Designing a minibinder for a DUF4365 domain-containing protein from Hyphomonadaceae

Target sequence: MSDEHFQFSSFRENVLEHMITAECLQELWRQEVFNCEVLKADVDGAGFDIVMEANHVLRHIQLKASLLDGRTRQQKINLHLASKPSGCVVWMVVHPKTLDFDHFYWFGGAPGEPLPDISDAPVAKHSKANAEGFKAERPNLRILSRARFERVESVKELVNKLFGQNPTYMDAS

Starting binder sequence: NKYKEEAKKYQKEIKEAQKEIEEVYDKNKDGDGSPDTKKEWIKLLQKLLQLYSGLIDVLLEFQKSKQ

This is the structural model for those sequences.
Amino acid sequence: MSDEHFQFSSFRENVLEHMITAECLQELWRQEVFNCEVLKADVDGAGFDIVMEANHVLRHIQLKASLLDGRTRQQKINLHLASKPSGCVVWMVVHPKTLDFDHFYWFGGAPGEPLPDISDAPVAKHSKANAEGFKAERPNLRILSRARFERVESVKELVNKLFGQNPTYMDAS
Amino acid sequence: NKYKEEAKKYQKEIKEAQKEIEEVYDKNKDGDGSPDTKKEWIKLLQKLLQLYSGLIDVLLEFQKSKQ
């Protein structure tokens, strides 16, 4: 992977982090949920990218992304997320030109519940072989296939997974 | 309410910035990916980041005003 490719990936990740934060806050506003807090992780390896609290539900969120026209079928999940309150993974599938969200893949428990058990997921390996010709394990990273995720079509649906549905809002269904 | 109007301003600027990003992406796809074209694309991503940061601030300030 070239230095330029890595640099673009870093900028894109930061933009997407802000985009999902803003989109969730706008949806919460539309649902008349006004008691929201957002904190960003300051350290690498924390197991989450952002913390959001809304409607008295706290979520430690690990963010993943892939391009709509890509072939990504799995994600590496930082296992430290399993020790965090109400941990979850939000996988953003985005349009390559505009970075708009197309859909999401969700992996998390009900609001207030910890991350579902991933102890049966394979341990990730380093991409580069060591001097002895084999790839060492990365014990903090687990490979979670897309099949383990629930497809989510909208920010509204995602917010409901994160923080629960507003009963008044559900009457329309 | 002043918060809704300010949020709409950011949303409009975000859509305009995304259109510029798409245009630079199309130029880059047709070109050789020169360092200047990549710098322009990075500048647009930085602008988009600043706009979303501003929108987040407005949305959070509104919540404080409801308290």

All structures and binding outcomes here are computed predictions, not measurements.

1. What does Q to F at binder position 63 do? Prediction: It is expected to enhance affinity. On the second helix, Q63 touches target F34 and C36 and hydrogen-bonds to the C36 backbone. Phenylalanine gives up that bond but also reaches target L25, L28 and W29, while binder Q67 gains a hydrogen bond to the F34 backbone. Covering this hydrophobic patch probably outweighs the lost bond. This variant becomes the reference, the best design so far, on which further replacements are made.

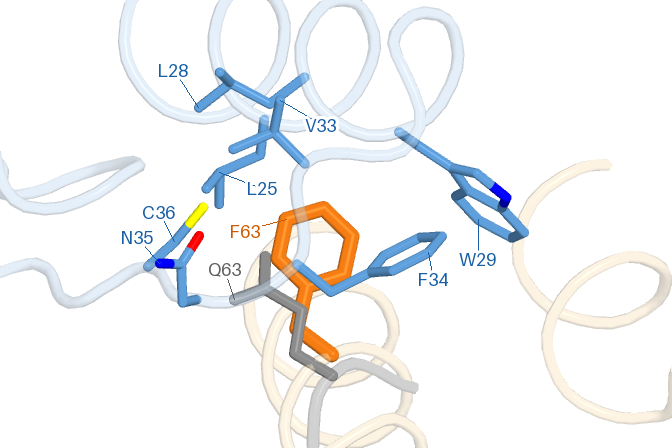
Q to F at position 63 near target L25, L28, W29, F34 and C36, with the old side chain gray, the new one orange and target residues blue. Dashes in these pictures mark polar contacts in a single prediction; the text counts only contacts that most of the models share.

2. What about Q to N at position 18, on the first helix? Prediction: Affinity should stay about the same. The shorter amide loses a hydrogen bond to target D100 and only grazes T98 and D100, suggesting that the bond contributes little. The reference stands.

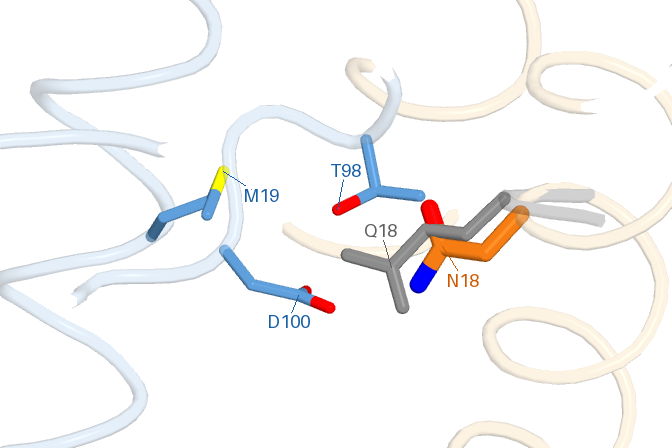
Q to N at position 18 near target T98 and D100.

3. How do E to R at position 22 and L to F at position 45 fare? Prediction: No real change in affinity is expected. Binder E22 rests against target K97 and T98, whereas R22 makes a backbone-to-backbone hydrogen bond with K97. At position 45, the ring extends contact from target F8 to F11 and L99. Neither replacement is kept.

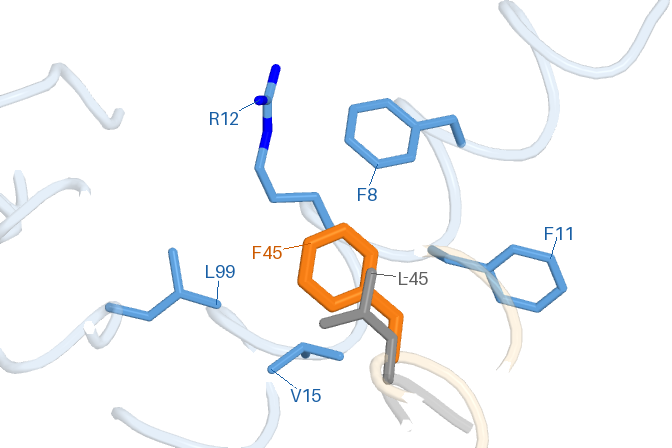
L to F at position 45 near target F8, F11 and L99.

4. What happens with F to W at position 63? Prediction: This is expected to reduce affinity. Tryptophan touches target F34 and N35 but leaves L25, L28, W29 and C36, and binder K66 and Q67 lose their contacts with F34. The larger ring may not fit where phenylalanine sits. F63 stays.

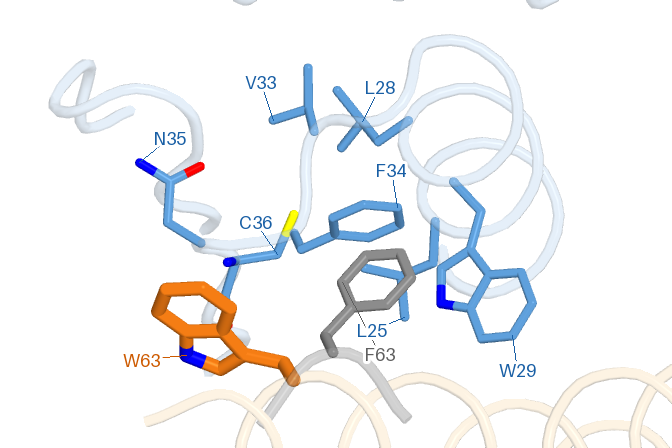
F to W at position 63 near target L28, W29, F34 and N35.

5. What follows from I to L at position 42 with F to I at position 62? Prediction: Affinity is expected to hold level. Residue 42 shifts from target F11 to F8, and residue 62 keeps target W29 but loses F34. Both remain hydrophobic, which may be enough. The reference is unchanged.

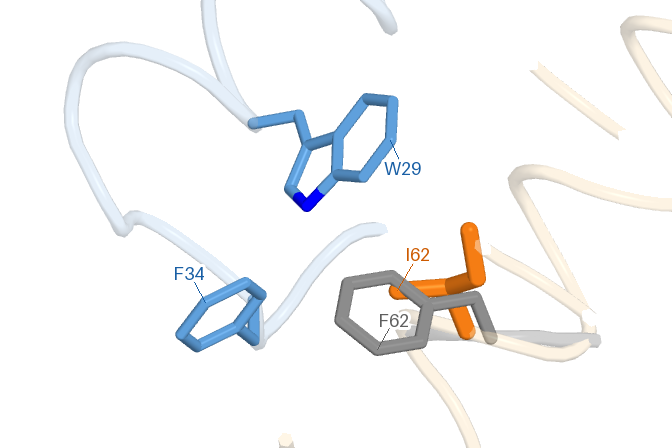
F to I at position 62 near target W29 and F34.

6. And F to W at position 62? Prediction: Modelled affinity hardly moves. Either ring lies against target W29 and F34, so the extra bulk finds no new partner. F62 remains.

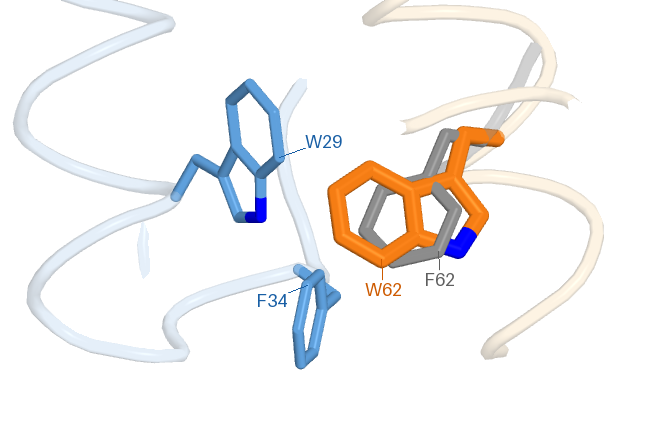
F to W at position 62 near target W29 and F34.

7. What comes of S to Q at position 53 and K to Y at position 66? Prediction: The pair is expected to leave affinity much as it is. Glutamine meets target H18 more fully than serine, and tyrosine touches target F34 as lysine does. Binder F63 meanwhile slips away from target L28. The variant is set aside.

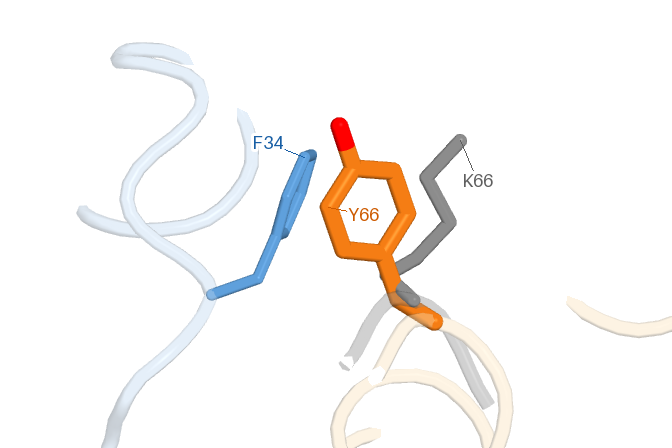
K to Y at position 66 near target F34.

8. How does Q to Y at position 67, the binder's last residue, turn out? Prediction: Similar affinity is expected. Tyrosine trades the hydrogen bond to the target F34 backbone for contact with that residue, and still touches N35. The exchange appears even, and Q67 stays.

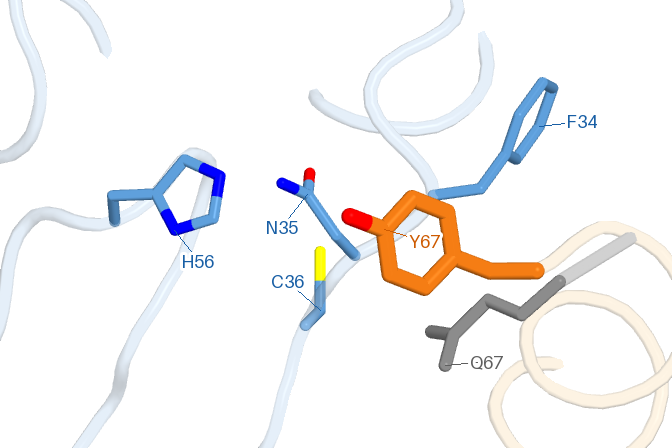
Q to Y at position 67 near target F34 and N35.

9. What is the effect of L to T at position 48 with K to L at position 66? Prediction: Affinity should be largely unaffected. The small, polar threonine loses contact with target V15, leucine retains target F34, and binder F63 again loses target L28. These losses seem tolerable, but neither replacement is adopted.

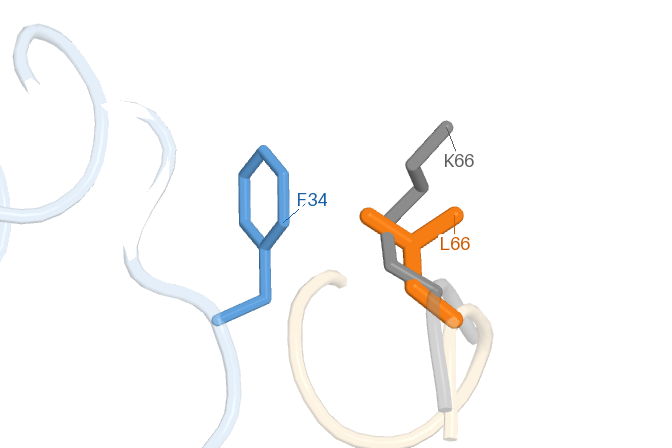
K to L at position 66 near target F34.

10. What about F to M at position 62 and F to R at position 63? Prediction: Together they are expected to reduce affinity sharply. M62 keeps target W29 but not F34. R63 forms a salt bridge with target E37 and a hydrogen bond to the C36 backbone, yet abandons L25, L28 and W29. Binder L59 also loses W29, and Q67 its backbone bond. Polar contacts apparently cannot make up for uncovering the hydrophobic patch, though the two replacements are not tested separately. The reference stands.

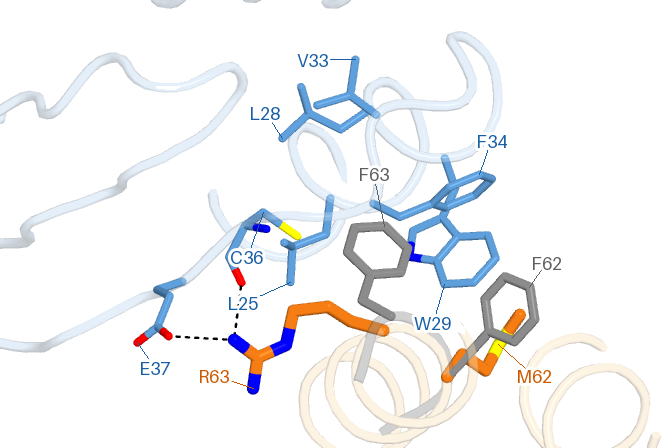
F to M at position 62 and F to R at position 63 near target W29, F34, C36 and E37.

11. How do L to V at position 49 and L to I at position 59 fare? Prediction: Stronger binding is expected. V49 keeps leucine's contacts with target N14, V15 and H18, while I59 keeps L25 and W29 but drops Q26. Nearby, binder L45 gains target V15 and binder I56 gains target L25. The beta-branched side chains may let the second helix settle more snugly, though neither can be credited alone. This variant becomes the reference.

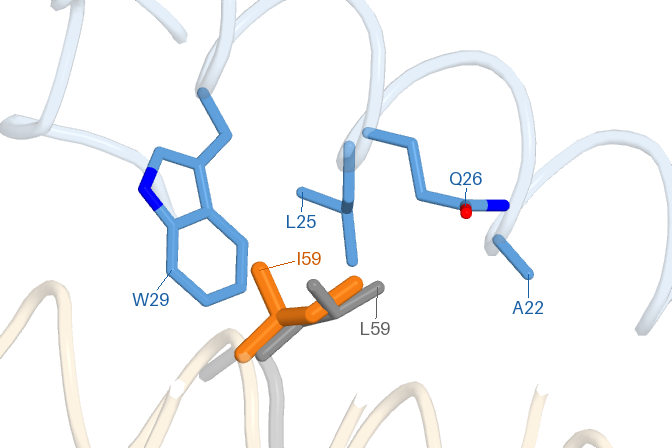
L to I at position 59 near target L25, Q26 and W29.

12. What do F to Y at position 62 and F to M at position 63 bring? Prediction: Affinity is expected to remain comparable. Tyrosine preserves the contacts with target W29 and F34. Methionine holds all of F63's current partners, target L28, W29, F34 and C36, and adds L25, so a long, flexible hydrophobic chain seems able to stand in for the ring. The reference keeps both phenylalanines.

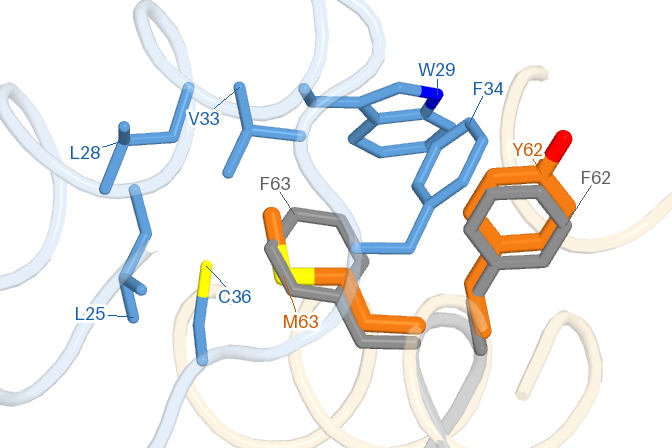
F to Y at position 62 and F to M at position 63 near target L28, W29, F34 and C36.

13. What happens with L to N at position 55 and F to L at position 63? Prediction: A large drop in affinity is expected. Residue 55 only brushes target A22 and Q26 in either form. L63 retains target F34 and C36 but loses L28 and W29, and binder I56 loses target L25. Leucine may lack the necessary reach, although asparagine, a poor helix former, could share the blame. Both are discarded.

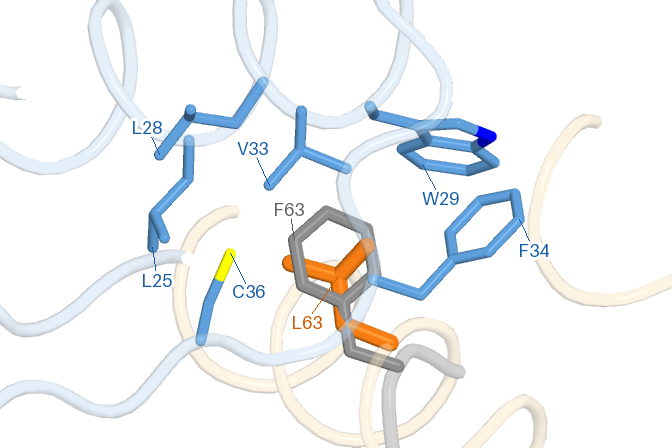
F to L at position 63 near target L28, W29, F34 and C36.

14. And Y to F at position 25 with L to V at position 45? Prediction: Computed affinity is essentially unchanged. Without the hydroxyl, residue 25 still meets target K97 and adds P96. Valine touches target F11 and V15 just as leucine does, suggesting that size at position 45 is flexible. The reference stays.

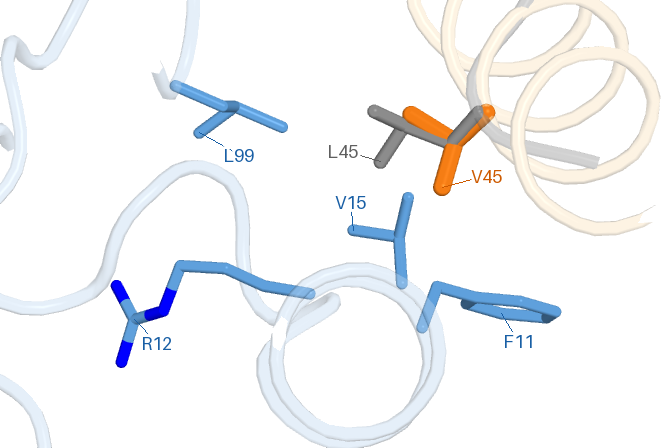
L to V at position 45 near target F11 and V15.

15. What results from N to L at position 28 and W to Y at position 41? Prediction: The combination is expected to enhance affinity. In the reference, binder N28 has no stable target contact and W41 only skims target R12. Both new side chains lie against target F8, and binder Y25 gains target P96. Enclosing the F8 ring with nonpolar surface plausibly explains the gain, though each replacement's share is unknown. This variant becomes the reference.

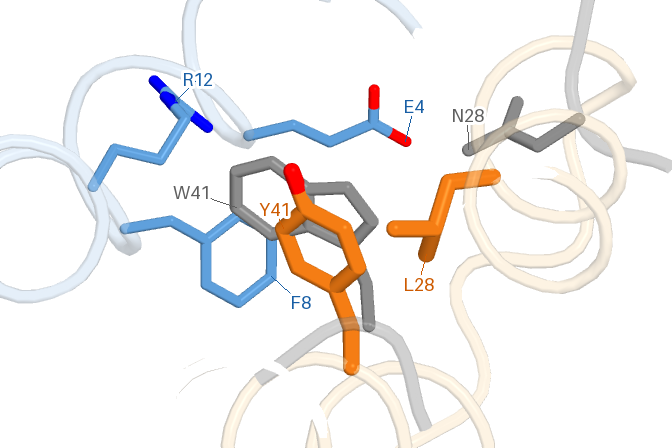
N to L at position 28 and W to Y at position 41 near target F8 and R12.

16. How do L to K at position 48 and V to A at position 49 turn out? Prediction: Little difference in affinity is expected. Lysine keeps target V15 and hydrogen-bonds to the target T98 backbone, as binder Q18 now also does. Alanine keeps V15 but loses N14 and H18. Gains and losses may cancel, and neither replacement is retained.

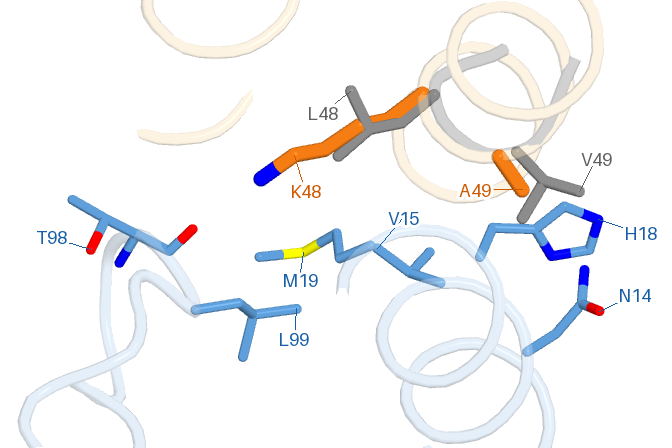
L to K at position 48 and V to A at position 49 near target N14, V15, H18 and T98.

The best design is variant 15, with far higher predicted affinity than the start and a confidently modelled interface. It carries N to L at position 28, W to Y at 41, L to V at 49, L to I at 59 and Q to F at 63.

Final binder sequence: NKYKEEAKKYQKEIKEAQKEIEEVYDKLKDGDGSPDTKKEYIKLLQKLVQLYSGLIDVILEFFKSKQ

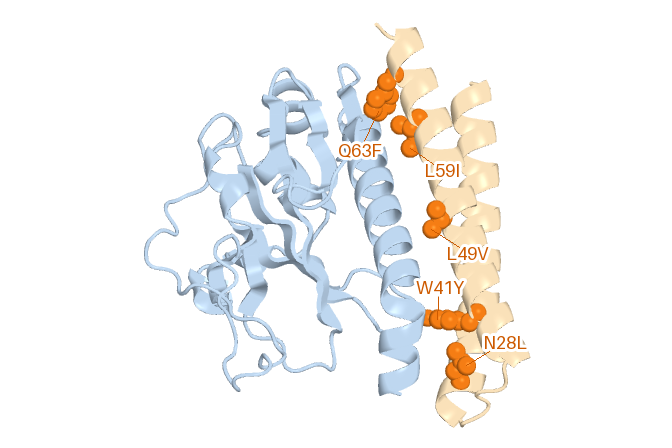
The final complex, with the target pale blue, the binder pale orange and side chains that differ from the start as orange spheres.

What does this target want from a binder? The predictions favor a largely hydrophobic second helix, with phenylalanine, or perhaps methionine, at position 63 reaching target L28, W29, F34 and C36. They favor V49 together with I59, flanking Y52 and I56 along the target surface from N14 to W29, and L28 together with Y41 around target F8. Hydrophobic residues at binder positions 42, 45 and 62 support the interface with some freedom in size, while positions 18, 48, 66 and 67 tolerate the changes tried. At position 63, the predictions argue against glutamine and tryptophan and, less certainly because they come paired with other replacements, arginine and leucine. Above all, they discourage trading contact with the patch around target W29 for a hydrogen bond or salt bridge.